The starting design was a 70-residue minibinder that laid two helices against phosphopantetheine adenylyltransferase from an Acidimicrobiaceae bacterium.

Target sequence: MVKVLYPGSFDPVHNGHMEICAASSRMFDHVVVAVMRNPQKSSPLFDDEERISMLAEACAHLTNVEVVQFGELVVDLAQRLNVDFIVKGLRSSADFESELQMAQTNKSVSGVETVFLPSSSENSFIASKYIRDITLFGTDCSHLVPDSVAERLREKMPK

Starting binder: SRLTKEQRARVLEKQIAYVAELYEEAKEELERHRRAGDDDGVKAIEEDLRLLEEYLKYLVEEYEQVRREQ

Predicted complex (target, then binder):
Amino acid sequence: MVKVLYPGSFDPVHNGHMEICAASSRMFDHVVVAVMRNPQKSSPLFDDEERISMLAEACAHLTNVEVVQFGELVVDLAQRLNVDFIVKGLRSSADFESELQMAQTNKSVSGVETVFLPSSSENSFIASKYIRDITLFGTDCSHLVPDSVAERLREKMPK
Amino acid sequence: SRLTKEQRARVLEKQIAYVAELYEEAKEELERHRRAGDDDGVKAIEEDLRLLEEYLKYLVEEYEQVRREQ
């Protein structure tokens, strides 16, 4: 039985994240998607409960996916949950060698391995900051996010 | 991790299949953007292909290493 941890801020969750969740669900026996508590609150678009709710709704069709919140280091969470891998997105060639080296170092220090899952070209450009920014400018980005997120983004758009 | 070498090899096979599928999809998308004359799209997909190629090579090397250790 292979159990994995997919941590992130998910602020908000978008189709790039969902692609990785779906791939993890197919690849592994159990997936814990972990929403990071955000202590920096200068101007968040969504609070912790909203981010968790949107993610849980988006993942509801994935029967082996569980959504949790965390406020500790990812490595400590991974050990506490006894996962076999941390899943991490991989976005650029420029980052690959340093990400791989960090993952090998983390394995040596903590015993926790990392699986990198890139997104498809269709979704690789999507970033939560981009979603937040264009929503605040009043641009509809509902096609880049799950339905649960799209509905809540409309509530945040300027009138 | 407590995975057996056989379980680790199976995970690597799944990762390879996933990344290989993304690579083929990106190649098809690249050709569509080239035909459309979308230079920005072409540049973005070429970067994606570079990443996928590097990662796929790494995964194949890891898989061969696991097999040799059996």

On the binder's first helix, Y18 rested against target A23, M27 and L117 and hydrogen-bonded to the backbone of P118, while binder L22 met the target's P118–S120 loop. On the second helix, L51, Y55 and Y58 covered a largely hydrophobic patch including target L90, F96, L100 and F116. All structures and outcomes here were computed with a predictive model, and none was measured in a laboratory. Each variant was made from the baseline, the best design up to that point.

## Variant 1: L51K and Y55F

Together, L51K and Y55F were predicted to diminish binding. Lysine gained a hydrogen bond to the backbone of target S92 but gave up leucine's packing with L90, R91 and S93. Phenylalanine preserved the tyrosine's packing but, lacking a hydroxyl, lost its bond to the backbone of target F116. Either loss could have mattered.

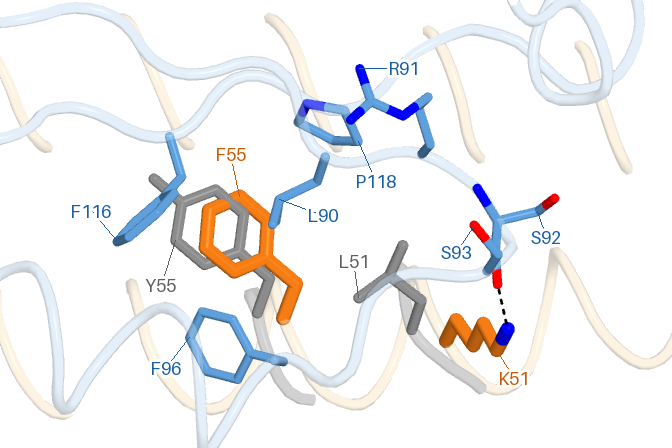
L51K and Y55F beside target L90, S92 and F116, with old side chains gray, new ones orange and target residues blue. These views use one predicted model apiece and draw its polar contacts as dashes; the text goes by what most predictions agree on, which may be fewer bonds.

## Variant 2: Y18E and E54S

With Y18E and E54S, predicted affinity decreased sharply, and the binder could no longer be placed reliably. Y18E put a charge where a ring had covered nonpolar side chains, while E54S shortened a residue that had reached target S93 and F96. The first seems chemically costlier, but their effects were not separated.

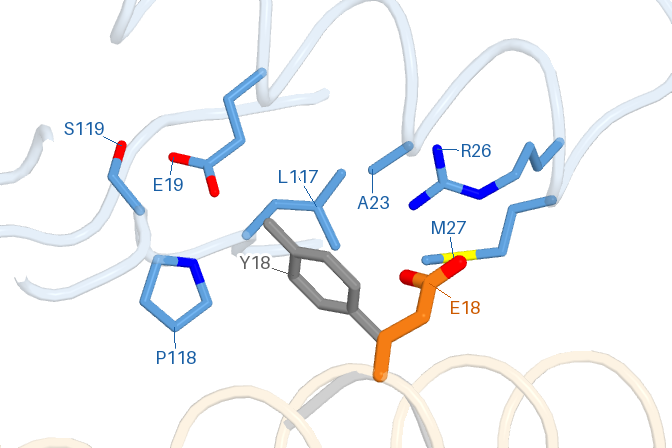
Y18E near target A23, M27 and L117, with the variant overlaid on the earlier pose.

## Variant 3: L22F and Y55F

The combination of L22F and Y55F was computed to be unfavorable. Binder F22 touched the same loop residues as leucine had, so its bulk found no new partner. Binder F55 again lacked the bond to target F116, and this time also lost contact with P118.

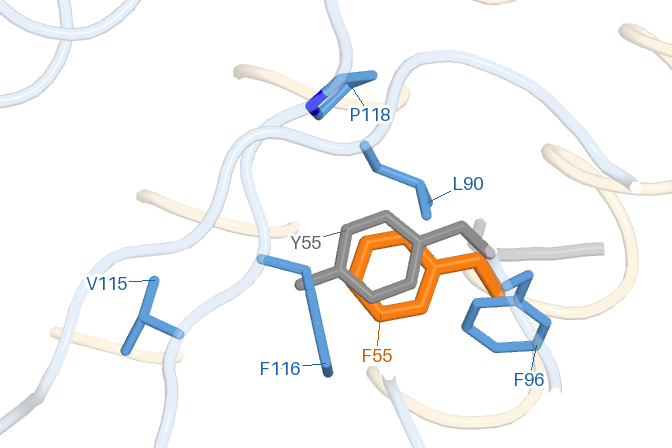
Y55F among target L90, F96, F116 and P118.

## Variant 4: L22K and Y55N

A binder carrying L22K and Y55N was far less likely to bind, by the model. No dependable arrangement of the complex emerged. Asparagine was probably too short and polar to replace a ring spanning target L90, F96 and F116, although lysine at the loop may have contributed.

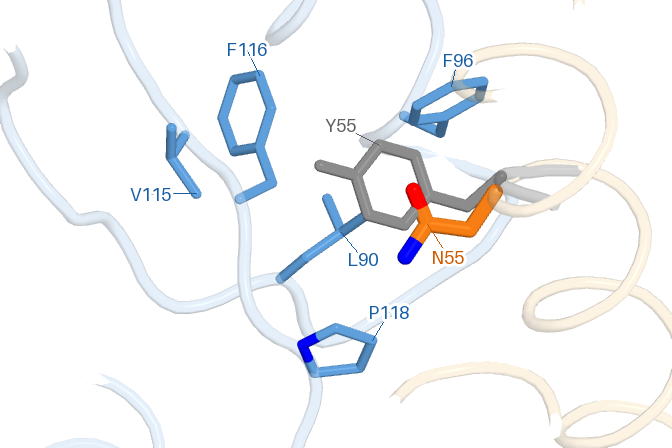
Y55N near target L90, F96 and F116, superimposed on the earlier pose.

## Variant 5: K14M and E29R

The modelled interface deteriorated with K14M and E29R, both on the first helix. Methionine still touched target M27 but could not donate lysine's hydrogen bond to its backbone. Arginine reached target E122 and bonded to S121, yet binder D48 lost its own bond to that serine, suggesting an exchange with little gain.

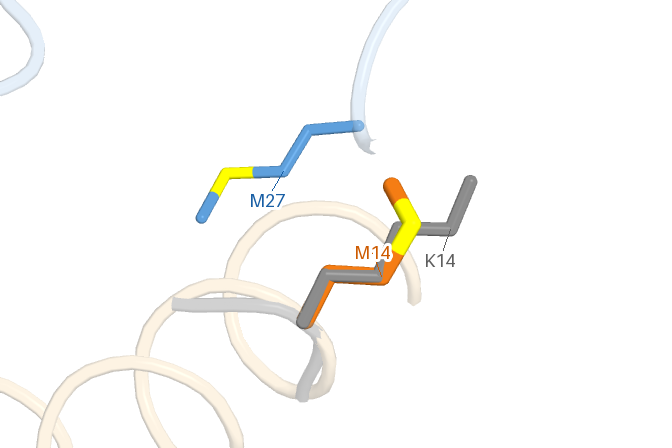
K14M next to target M27.

## Variant 6: E29Y

On its own, E29Y was predicted to boost binding. Glutamate had made no consistent contact, whereas tyrosine lay against target S121 and E122. The ring probably extended the interface, and removing a negative charge near target E122 may also have helped. This variant became the baseline.

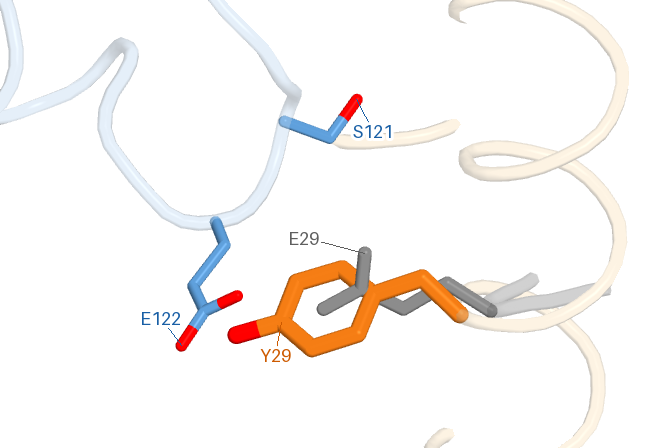
E29Y beside target S121 and E122.

## Variant 7: Q15V and D48Y

Predicted affinity increased with Q15V and D48Y, and both were carried forward. Valine kept glutamine's contact with target V115, offering it a nonpolar partner. On the second helix, aspartate's hydrogen bonds to target S121 and S124 gave way to tyrosine packing across S120, S121 and S124, with a bond to the S119 backbone. That broader coverage is a plausible cause, though neither substitution was tested alone.

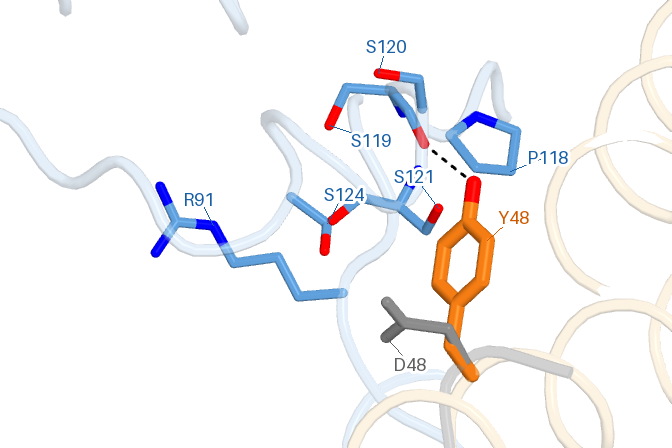
D48Y near target S119, S120, S121 and S124.

## Variant 8: S1Y and V11A

Introducing S1Y and V11A made the design less likely to bind, by the model. The binder's first residue only grazed the target in either form. Binder V11 had contacted target V2, F28 and F85, but alanine reached only F85, probably leaving this hydrophobic site underfilled.

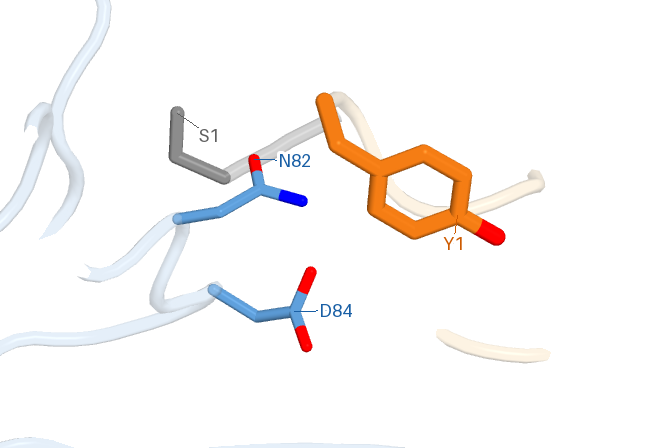
S1Y near target N82 and D84, with the old binder overlaid on the new pose.

## Variant 9: L51F

The single substitution L51F was computed to be unfavorable. The ring reached target S93 and P118 but lost R91, and neighboring binder Y55 and Y48 lost contact with target L90 and S124, respectively. Extra bulk apparently disturbed the surrounding fit, even though the position remained hydrophobic.

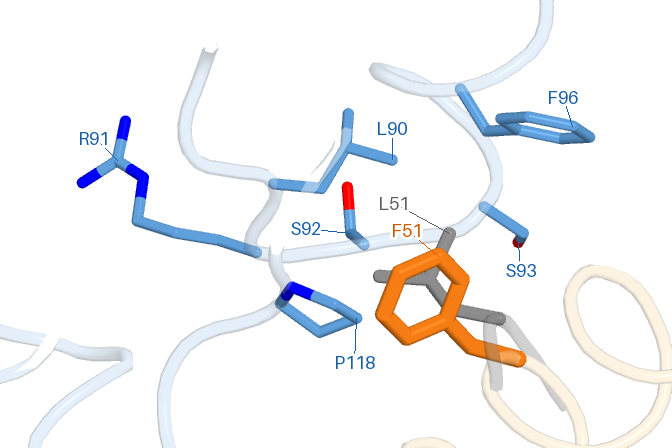
L51F beside target L90–S93, F96 and P118.

## Variant 10: L3Q and Y55H

L3Q with Y55H left predicted affinity about the same, so the baseline stood. Histidine reproduced tyrosine's packing and its bond to the target F116 backbone, consistent with a site suited to a ring that can donate a hydrogen bond. Glutamine lost leucine's contacts with target D84 and F85, which were either dispensable or offset elsewhere.

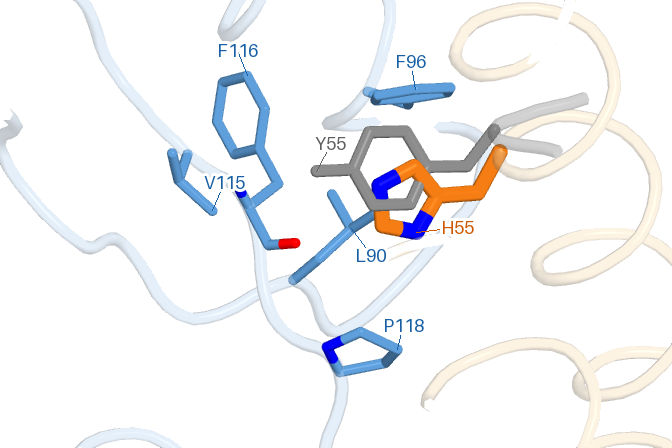
Y55H among target L90, F96, F116 and P118.

## Variant 11: L22Q

L22Q was computed to be roughly neutral and was not retained. Glutamine kept contact with target P118 but lost S119 and S120. Meanwhile, binder E25 formed hydrogen bonds to target S121, perhaps compensating for the reduced packing.

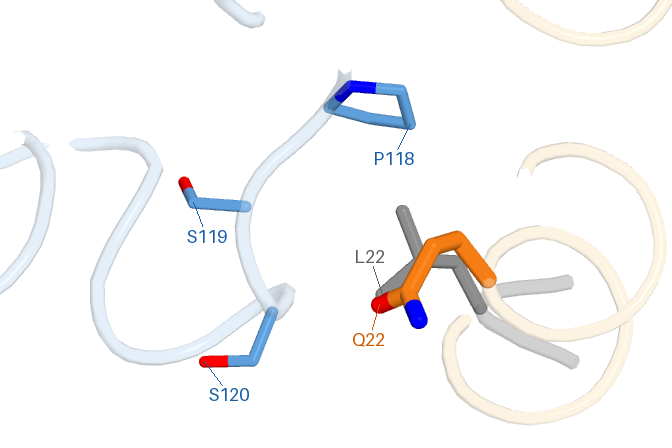
L22Q beside target P118, S119 and S120.

## Variant 12: L22H and Y55F

Pairing L22H with Y55F was predicted to diminish binding greatly. Histidine bonded to target E19 but lost leucine's contacts with P118 and S119, while phenylalanine again lacked the bond to target F116. Every variant containing Y55F had fared worse, implicating the hydroxyl, but each carried another substitution. The contacts did not clearly explain why this drop was so large.

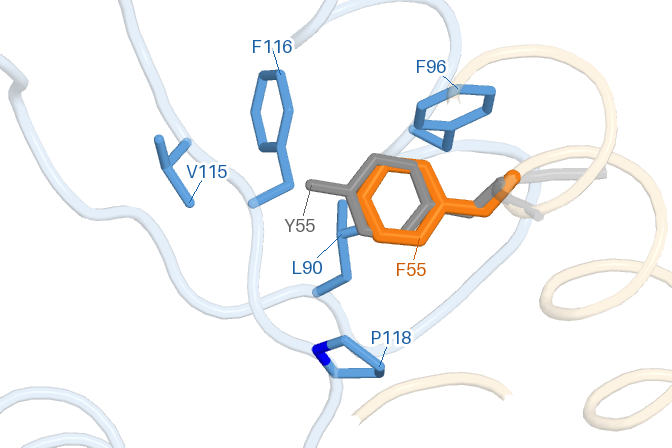
Y55F near target F96, F116 and P118.

## Variant 13: Y18F

Predicted affinity was essentially unchanged by Y18F, and the baseline kept tyrosine. Phenylalanine lost the bond to the target P118 backbone but still contacted A23, M27, L117 and P118. At this position, the ring appeared to matter more than the hydroxyl.

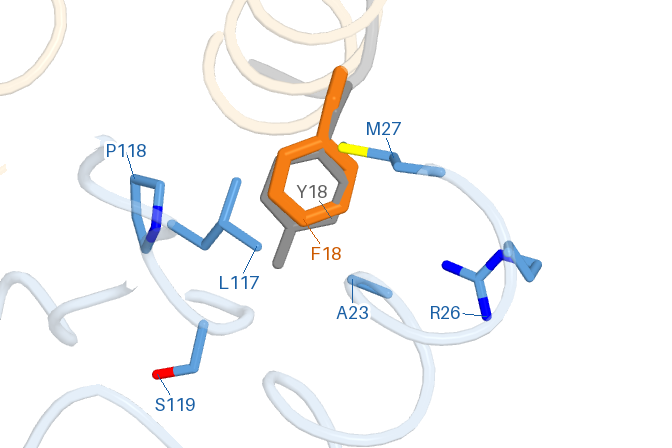
Y18F among target A23, M27, L117 and P118.

## Variant 14: V19T and A26G

The modelled interface improved with V19T and A26G, which both entered the baseline. These first-helix positions only brushed target P118 and S121, respectively, before and after. Elsewhere, binder V15 gained contact with target L117, but binder Y48 lost target S120, and binder E54 approached the similarly charged target E97. These mixed changes did not explain the gain.

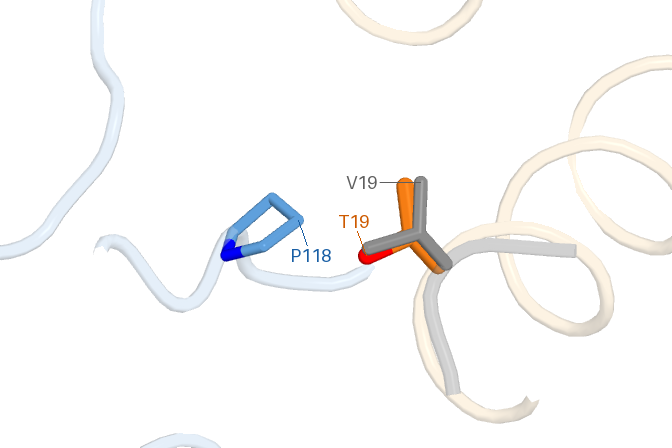
V19T next to target P118.

## Variant 15: R2Q and L51Y

After R2Q and L51Y, predicted affinity decreased. Binder position 2 remained peripheral, whereas tyrosine at 51 lost leucine's packing with target L90 and R91. Together with the L51F result, this suggested that an aromatic ring fitted here less well than leucine.

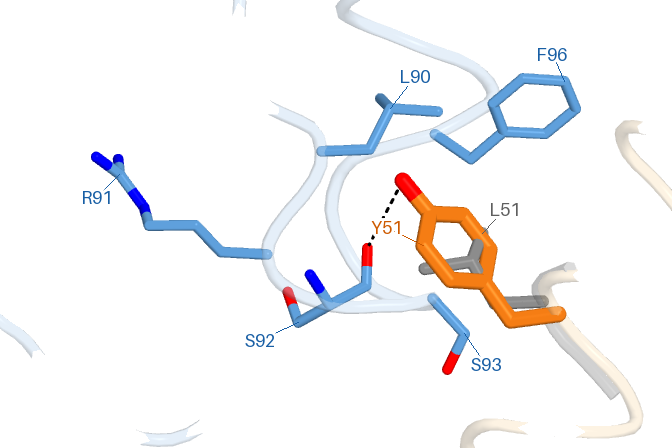
L51Y beside target L90–S93 and F96.

## Variant 16: Y18K and Y55V

Y18K and Y55V together were computed to be unfavorable. Lysine retained only target M27, valine retained only target F96, and both backbone hydrogen bonds disappeared. Neither a flexible charged chain nor a short branched one seemed able to replace a broad ring.

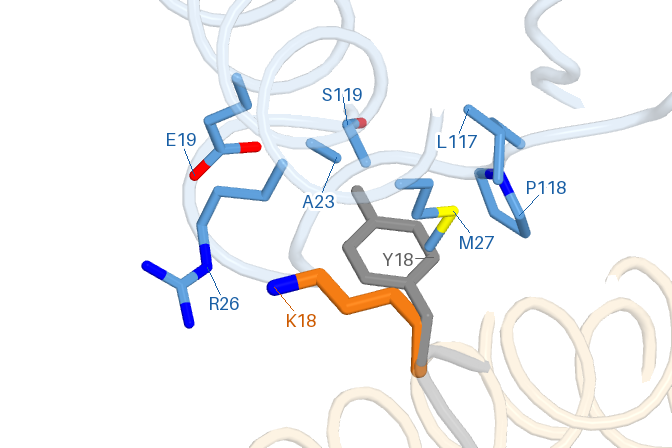
Y18K near target A23, M27, L117 and P118.

## The resulting design

The best design was variant 14, which carried Q15V, V19T, A26G, E29Y and D48Y. By the model, it was far more likely to bind than the starting design, and its interface was predicted with confidence.

Final binder: SRLTKEQRARVLEKVIAYTAELYEEGKEYLERHRRAGDDDGVKAIEEYLRLLEEYLKYLVEEYEQVRREQ

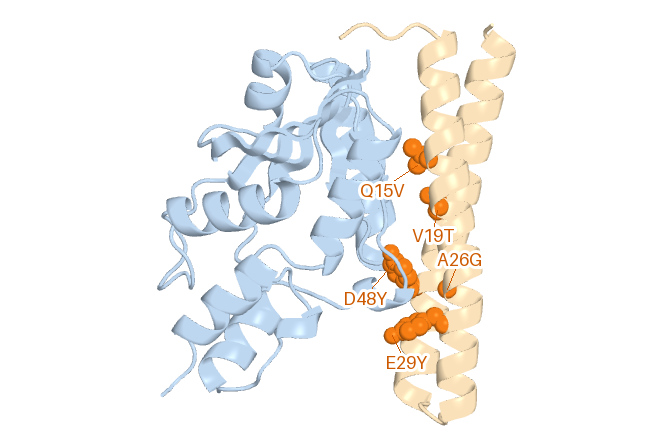
The final complex, with the target pale blue, the binder pale orange and side chains differing from the start as orange spheres.

The predictions favored an interface built around rings at binder positions 18 and 55. Tyrosine or phenylalanine served at 18, against target M27 and L117. Position 55 appeared to prefer a ring that also bonded to the target F116 backbone, as tyrosine and histidine did. Leucine was the best residue tried at 51, and position 22 accepted leucine or glutamine. Tyrosine at 29, and at 48 alongside valine at 15, extended the favored interface over target S119–S124, while T19 and G26 helped as a pair for unclear reasons.

The predictions argued against aromatic bulk at binder position 51. With less certainty, because the substitutions came in pairs, they also disfavored charge at 18, 22 or 51, rings at 22, shrinking V11, losing the backbone bond made by K14, and removing either the ring or the hydrogen-bond donor at 55.